A tryptophan, set in a helix near a methionine and a glutamate, was the most distinctive residue of the site on this target, a DUF6082 family protein from Streptomyces (the sequence may be just one domain). The binder was a helical minibinder of 93 residues. All structures and outcomes here were computed, and none was tested in the laboratory.

Target sequence: MKTAHATLILAAVGAIGVGLSHRHHRQQLDLQAVAMHQAWLQEAVNSPKLQELWATAQGELSAEEHVDLWQANRVIAFLCAKFRVGLLTKDSLRVQARHVMKVPVGRRYWEIFGAFREEEATDSVTRRFNAIMNDEYAAVSGSDALAA

Starting binder: SDDDDDEGLSFEEKYKKFRKKLLKELLKVTKKNLKKVKKGDSKKDLRKAIRKDYRPLSEHLPPSYVHGLLQKSPKQLEKIYKEHIKIIKELLA

Computed backbone of the complex, before any changes:
């Protein structure tokens, strides 16, 4: 009886240790993926050579407007990444989305590219993110009409 | 699995590998789409190809990038793709 209990306890401790190690490893991989993505987006904003790529594809946006909207893209991409890895709940994302949409450049970004982001979404998490952003865009845009 | 290959590398070294892989994929997609323009694919088919081929990269591209490509004529796309291939090769050099 005691030997069987000790064996079960050791097996349980071992299984918990392996499970915690796997969860920690996946969390570190997720954080690294977010960091790689953010480092790339930072380079994409600051690199003259990459800016040549963006300039030839950006359409009718002025260079100044493009820089402002690209910075808004960095903020919104970061929110999406945090939401994807579980660092934001639905409720906390909604608060952050509201803040983004209260800033004129954030509203302008979503006005121009929101539909495109919805169109290009390929997974449910991204679609849920976009739905929350759309809700807050609509809510704030009604109020902003009075300021214009 | 793939992350085990990166064990022992600094963040900067891991970023350089990530960046290189990303730029190589962007080059591949751009070359693929240039071939479709040169074959005389219709504007409608070129737009479908852009959406399909750039989709795996969409998180790493500004929305203005694909959005802008979708607004171009086939002649404009050919010029843009050739220029992009040149720039991407320089970035990889």
């Amino acid at each position: 009886m005691k030997t069987a209990h000790a064996t079960l306890i050791l097996a349980a401790v071992g299984a918990i240790g392996v499970g915690l190690s796997h969860r920690h490893h996946r969390q570190q991989l997720d954080l690294q993926a977010v960091a790689m993505h953010q480092a790339w987006l930072q380079e994409a904003v600051n690199s003259p050579k990459l800016q040549e790529l963006w300039a030839t594809a950006q359409g009718e946006l002025s260079a100044e407007e493009h820089v402002d909207l690209w910075q808004a893209n960095r903020v919104i991409a970061f929110l999406c990444a945090k939401f994807r890895v579980g660092l934001l709940t639905k409720d906390s994302l909604r608060v952050q989305a509201r803040h983004v949409m209260k800033v004129p450049v954030g509203r302008r970004y979503w006005e121009i590219f929101g539909a495109f982001r919805e169109e290009e979404a390929t997974d449910s998490v991204t679609r849920r993110f976009n739905a929350i952003m759309n809700d807050e865009y609509a809510a704030v845009s009604g109020s902003d009409a009075l300021a214009a | 699995s793939d992350d085990d290959d990166d064990e022992g590398l600094s963040f900067e070294e891991k970023y350089k590998k990530f960046r290189k892989k990303l730029l190589k994929e962007l080059l591949k997609v751009t070359k693929k789409n240039l071939k479709k323009v040169k074959k005389g694919d219709s504007k409608k088919d070129l737009r479908k190809a852009i959406r399909k081929d750039y989709r795996p990269l969409s998180e790493h591209l500004p929305p203005s990038y694909v959005h802008g490509l979708l607004q171009k004529s086939p002649k404009q796309l050919e010029k843009i793709y050739k220029e992009h291939i040149k720039i991407i090769k320089e970035l990889l050099a």

In the starting model, the binder's second helix lay along the target's Met36, Trp40 and Glu43. A loop and the fourth helix met the target's Trp54, Phe113 and Phe116, while the fifth helix covered its Lys49 and Leu53. Each mutant was built on the current lead, initially the starting design, and replaced it only by ranking better.

The first mutant changed lysine 14 to proline and tyrosine 15 to glutamate. Both residues touched the target's Met36, and Tyr15 also met Ala39 and Trp40 and hydrogen-bonded to Glu43. It ranked worse and could not be placed reliably on the target. Proline may have disrupted the helix, or glutamate may have been repelled by Glu43, but the pair could not be separated.

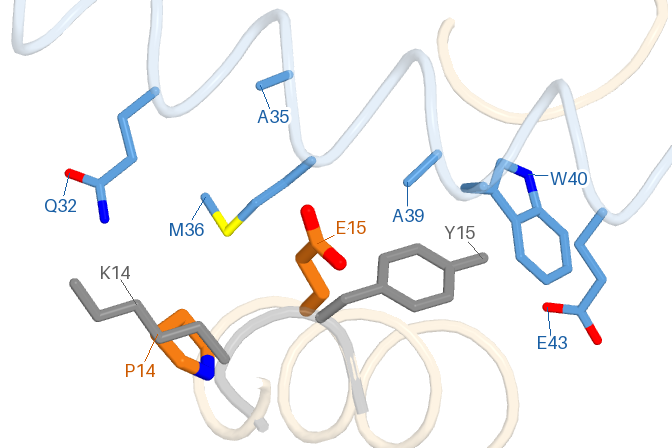
Lysine 14 to proline and tyrosine 15 to glutamate near the target's Met36, Trp40 and Glu43, with old side chains gray, new ones orange and target residues blue. In every panel, a dashed line is a polar contact in that particular model; the description keeps to bonds found in a majority of the models.

Next came isoleucine 80 to threonine, in the fifth helix, where isoleucine only grazed the target's Thr56. The ranking hardly moved. Threonine brushed Thr56 and Ala57, and the binder's Lys72 picked up contacts with both. So marginal a position probably tolerated a polar side chain.

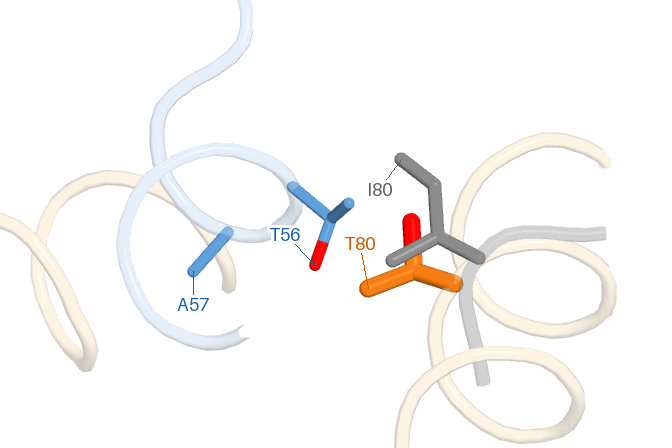
Isoleucine 80 to threonine beside the target's Thr56 and Ala57.

Swapping arginine 19 to histidine altered a second-helix residue that lay against the target's Trp40 and formed a salt bridge with Glu43. This mutant ranked worse, and its position on the target became uncertain. Histidine, shorter and mostly uncharged, probably could not supply arginine's combination of reach and positive charge.

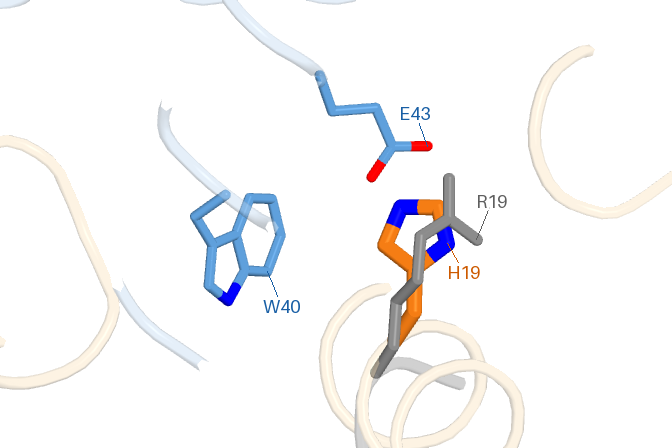
Arginine 19 to histidine at the target's Trp40 and Glu43.

At the end of the third helix, the swap was histidine 60 to tyrosine. Histidine hydrogen-bonded to the target's His37 and had a backbone hydrogen bond with Trp40. The mutant ranked level with the lead. Tyrosine kept the backbone bond and rested against both rings, perhaps making up for the lost bond to His37.

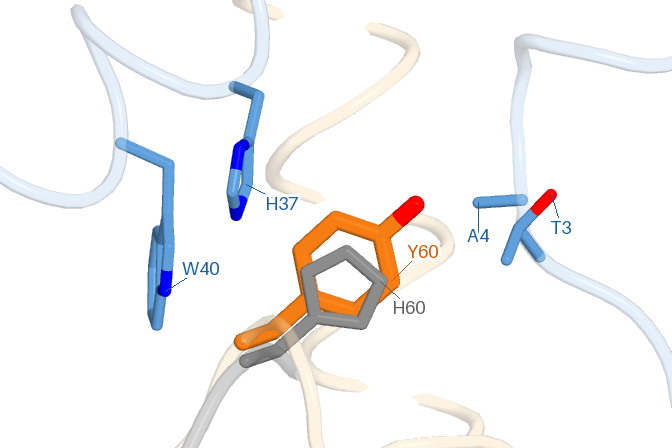
Histidine 60 to tyrosine near the target's His37 and Trp40.

Another mutant changed histidine 84 to aspartate in the fifth helix. Histidine touched the target's Leu53 and hydrogen-bonded to its backbone and to Thr56. The swap ranked better and entered the lead. Aspartate gave up the backbone bond but kept the one to Thr56 and nestled against both residues. Elsewhere, the binder's Leu26 reached Trp54 and its Ser64 bonded to Trp70, so the smaller side chain may have let the binder settle differently.

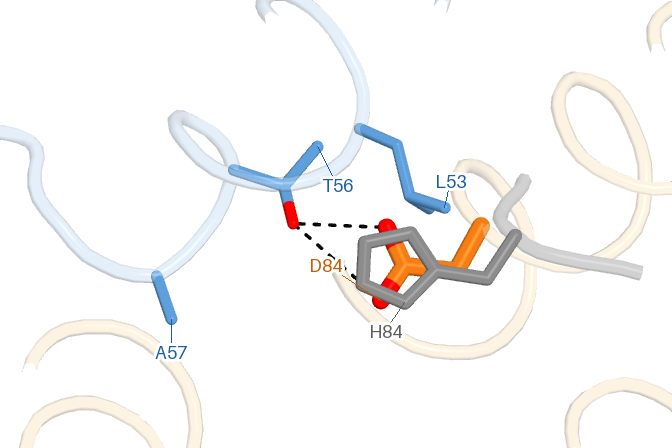
Histidine 84 to aspartate beside the target's Leu53 and Thr56.

Leucine 22 to phenylalanine was then paired with isoleucine 87 to valine. Leu22 touched the target's Trp40, and Ile87 spanned its Lys49, Glu52 and Leu53. Together they ranked worse. Phenylalanine still met Trp40, but valine no longer reached Glu52, and nearby contacts with Thr56 and Ala57 loosened. Poorer packing of the fifth helix was a plausible cause, though neither swap was tried alone.

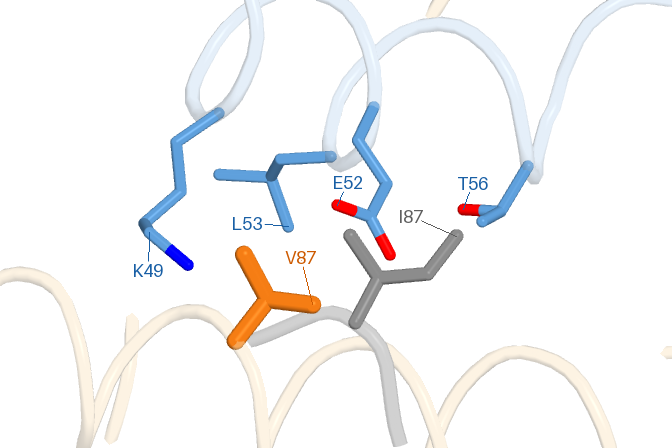
Isoleucine 87 to valine among the target's Lys49, Glu52 and Leu53.

The following mutant combined phenylalanine 18 to leucine with serine 64 to alanine. Phe18 touched the target's Met36 and Trp40, while Ser64 touched Phe113 and hydrogen-bonded to Trp70 and, through backbone, to Gln58. The ranking was essentially unchanged. Leucine kept only Met36, and alanine lay against Gln58 and Phe113 without those bonds, suggesting that neither the ring nor the hydroxyl was essential.

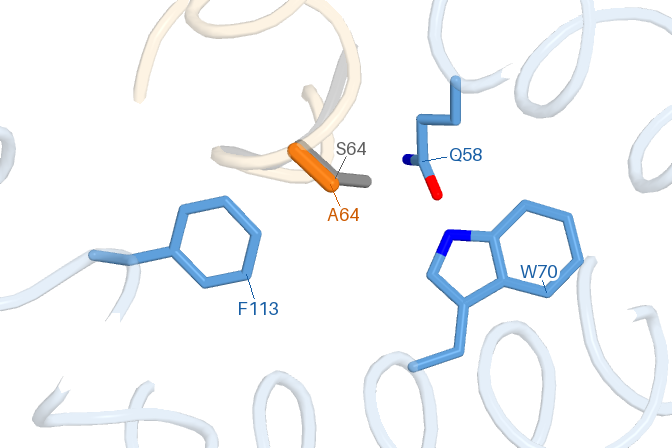
Serine 64 to alanine near the target's Gln58, Trp70 and Phe113.

Arginine 55 to asparagine came together with isoleucine 87 to tryptophan. Arg55, in the third helix, touched the target's Thr122, and Ile87 lay across Lys49, Glu52 and Leu53. This pair ranked far worse. Asparagine merely skimmed Glu120, tryptophan lost Lys49, and contacts with Trp54, Ala57 and Trp70 vanished elsewhere. The bulky ring may have shifted the binder, although losing a positive charge near the target's glutamates could also have mattered.

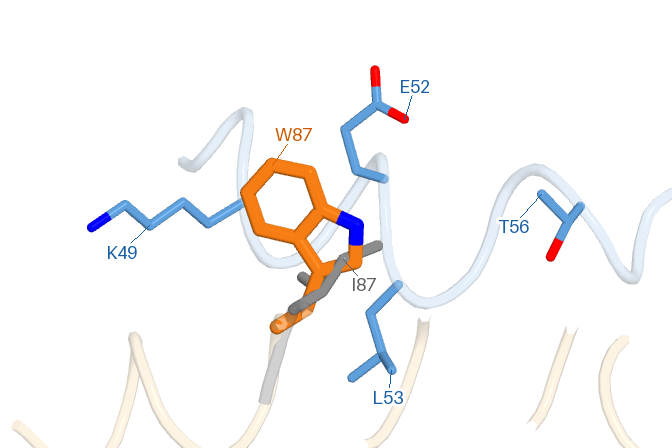
Isoleucine 87 to tryptophan among the target's Lys49, Glu52 and Leu53.

Glutamate 59 to tyrosine changed a third-helix residue that had a backbone hydrogen bond with the target's His37. It ranked about the same. The bond survived, and the new ring leaned on His37. A backbone interaction would be expected to tolerate different side chains, and the added contact evidently counted for little.

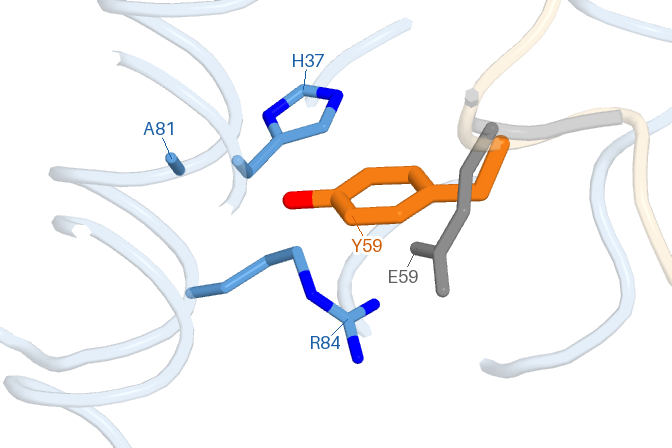
Glutamate 59 to tyrosine near the target's His37 and Arg84.

Proline 62 to methionine and serine 64 to methionine were made together at the entrance to the fourth helix. Pro62 touched the target's Trp54 and Trp70, and Ser64 met Gln58, Trp70 and Phe113. The mutant ranked neither better nor worse. The binder's Met64 extended to the target's Leu69, Asn73 and Tyr109, but its Met62 lost Trp70, and contacts with Trp40 and Trp54 lapsed elsewhere. Gains and losses may have cancelled.

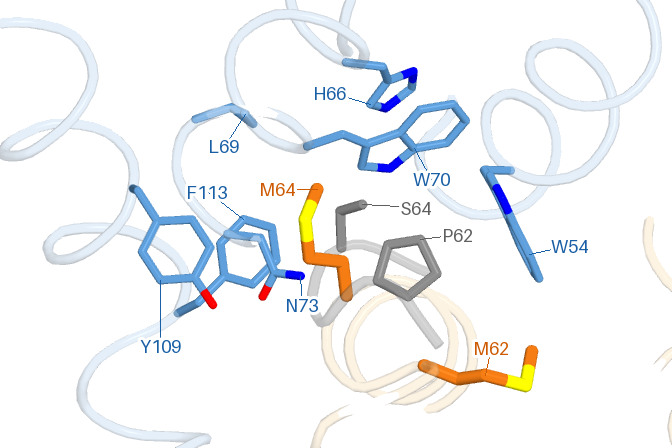
Proline 62 to methionine and serine 64 to methionine near the target's Trp54, Trp70 and Phe113.

In the fourth helix, tyrosine 65 to asparagine replaced a ring that rested on the target's Trp54 and Ala57. The result ranked worse. Asparagine retained only Trp54, and the binder's Leu26 and Ile80 lost touch with Trp54 and Ala57, respectively. A small polar group probably left this hydrophobic patch underfilled.

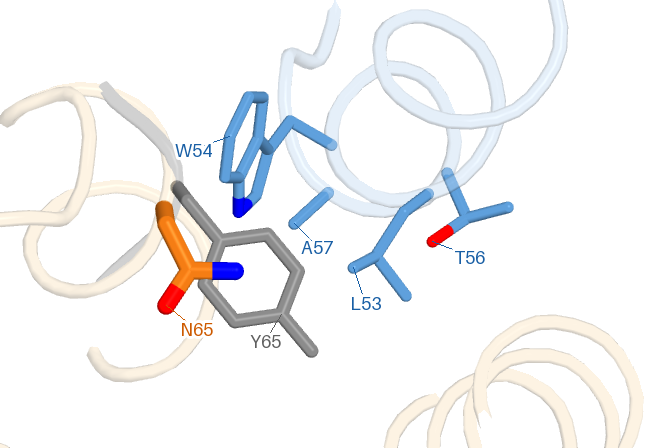
Tyrosine 65 to asparagine at the target's Trp54 and Ala57.

Arginine 19 to glutamate was coupled with leucine 22 to tyrosine. Both original residues touched the target's Trp40, and Arg19 paired with Glu43. The mutant ranked worse than the lead. Both replacements still met Trp40, but the salt bridge disappeared, as did the hydrogen bond from the binder's Tyr15 to Glu43. As with histidine at position 19, losing the positive charge was a likely cause, though the new tyrosine may have contributed.

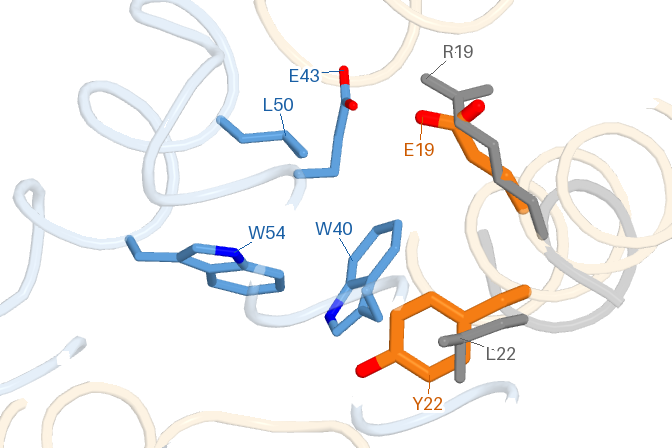
Arginine 19 to glutamate and leucine 22 to tyrosine near the target's Trp40 and Glu43.

Glutamate 90 to arginine reversed a charge near the binder's C-terminus, where glutamate formed a salt bridge with the target's Lys49. The ranking held steady. Arginine paired with the target's Glu52 instead, while the binder's Ile87 lost Lys49. With both charges on offer, this edge apparently accepted either partner.

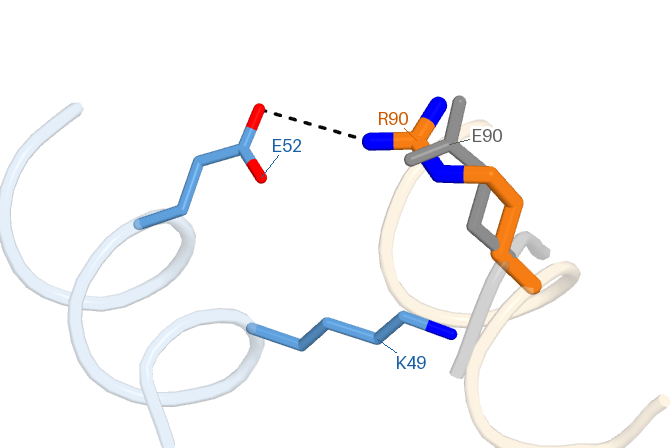
Glutamate 90 to arginine near the target's Lys49 and Glu52.

Histidine 67 to methionine altered a fourth-helix residue touching the target's Phe113. It ranked better and joined Asp84 in the current lead. Methionine contacted both Phe113 and Phe116, and the binder's Arg51 gained a salt bridge with Glu120. A flexible, nonpolar chain probably suited these aromatic rings better than polar histidine did.

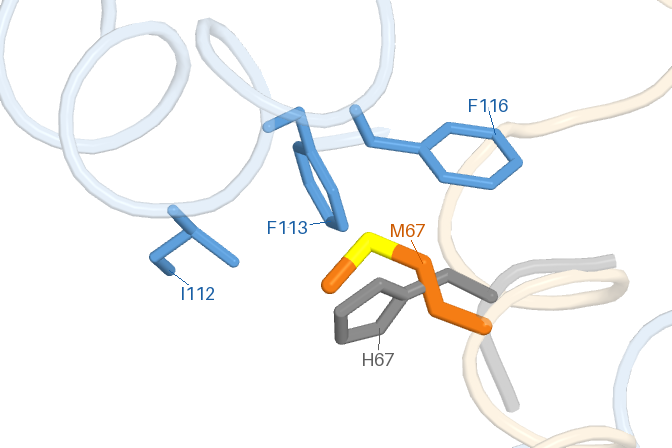
Histidine 67 to methionine at the target's Phe113 and Phe116.

Phenylalanine 18 to methionine was combined with leucine 69 to alanine. The binder's Phe18 touched the target's Met36 and Trp40, and its Leu69, in the fourth helix, touched Ala57. The pair ranked better, and both swaps were carried forward. The binder's Met18 kept only Met36, and its Ala69 scarcely reached Ala57. These reduced contacts did not explain the gain, and neither swap could be credited alone.

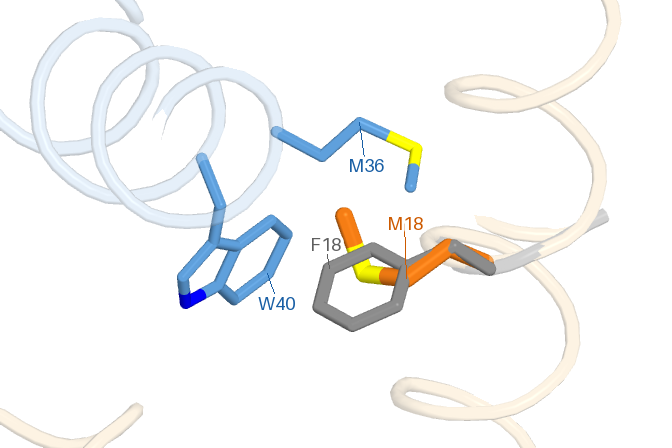
Phenylalanine 18 to methionine beside the target's Met36 and Trp40.

Phenylalanine 11 to valine shortened a side chain at the start of the second helix that touched the target's Ala35 and Met36. The mutant ranked much like the lead. Valine made no lasting contact with the target, so this end of the interface seemed to contribute little.

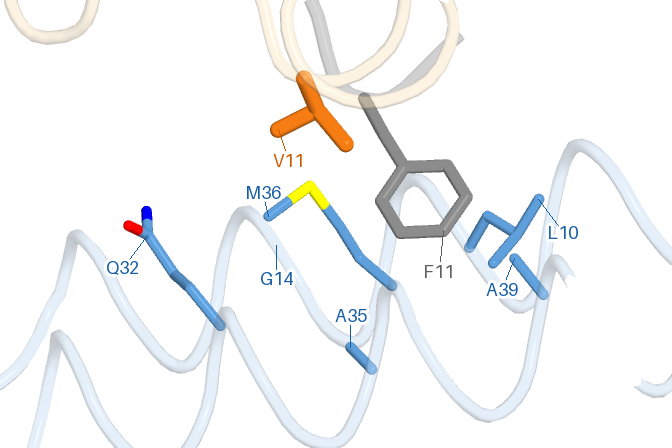
Phenylalanine 11 to valine near the target's Ala35 and Met36.

The best design overall carried histidine 84 to aspartate, histidine 67 to methionine, phenylalanine 18 to methionine and leucine 69 to alanine. It ranked far better than the starting design, and its interface was predicted with confidence.

Final binder: SDDDDDEGLSFEEKYKKMRKKLLKELLKVTKKNLKKVKKGDSKKDLRKAIRKDYRPLSEHLPPSYVMGALQKSPKQLEKIYKEDIKIIKELLA

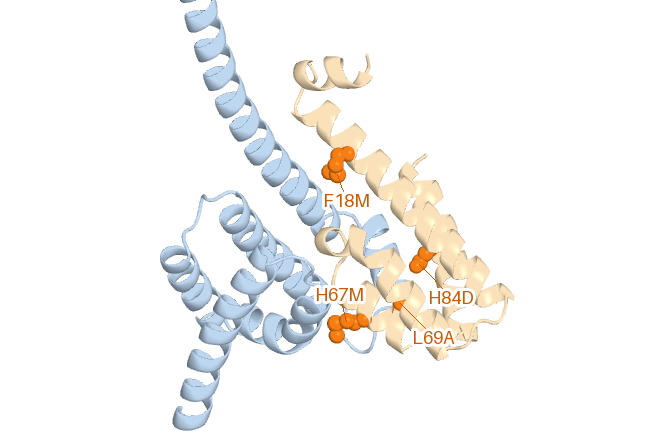
The final complex, with the target pale blue, the binder pale orange and the side chains that differ from the start as orange spheres.

The predictions favored a long, positive side chain at binder position 19, lying on the target's Trp40 and pairing with Glu43, with Tyr15 and Leu22 kept alongside. They favored a large ring at binder position 65 for Trp54 and Ala57, flexible nonpolar methionine at 67 for Phe113 and Phe116, and compact aspartate at 84 for Thr56. Isoleucine remained the preferred choice at 87, over the target's Leu53, and methionine at 18 with alanine at 69 was favored as a pair. Binder positions 11, 59, 60, 62, 64, 80 and 90 tolerated the swaps tried.

The predictions argued against removing the positive charge at binder position 19 or putting a small polar residue at 65. On the weaker evidence of paired swaps, they also discouraged proline at 14, acids facing the target's Glu43, aromatic rings at 22, asparagine at 55, and shrinking or enlarging the side chain at 87.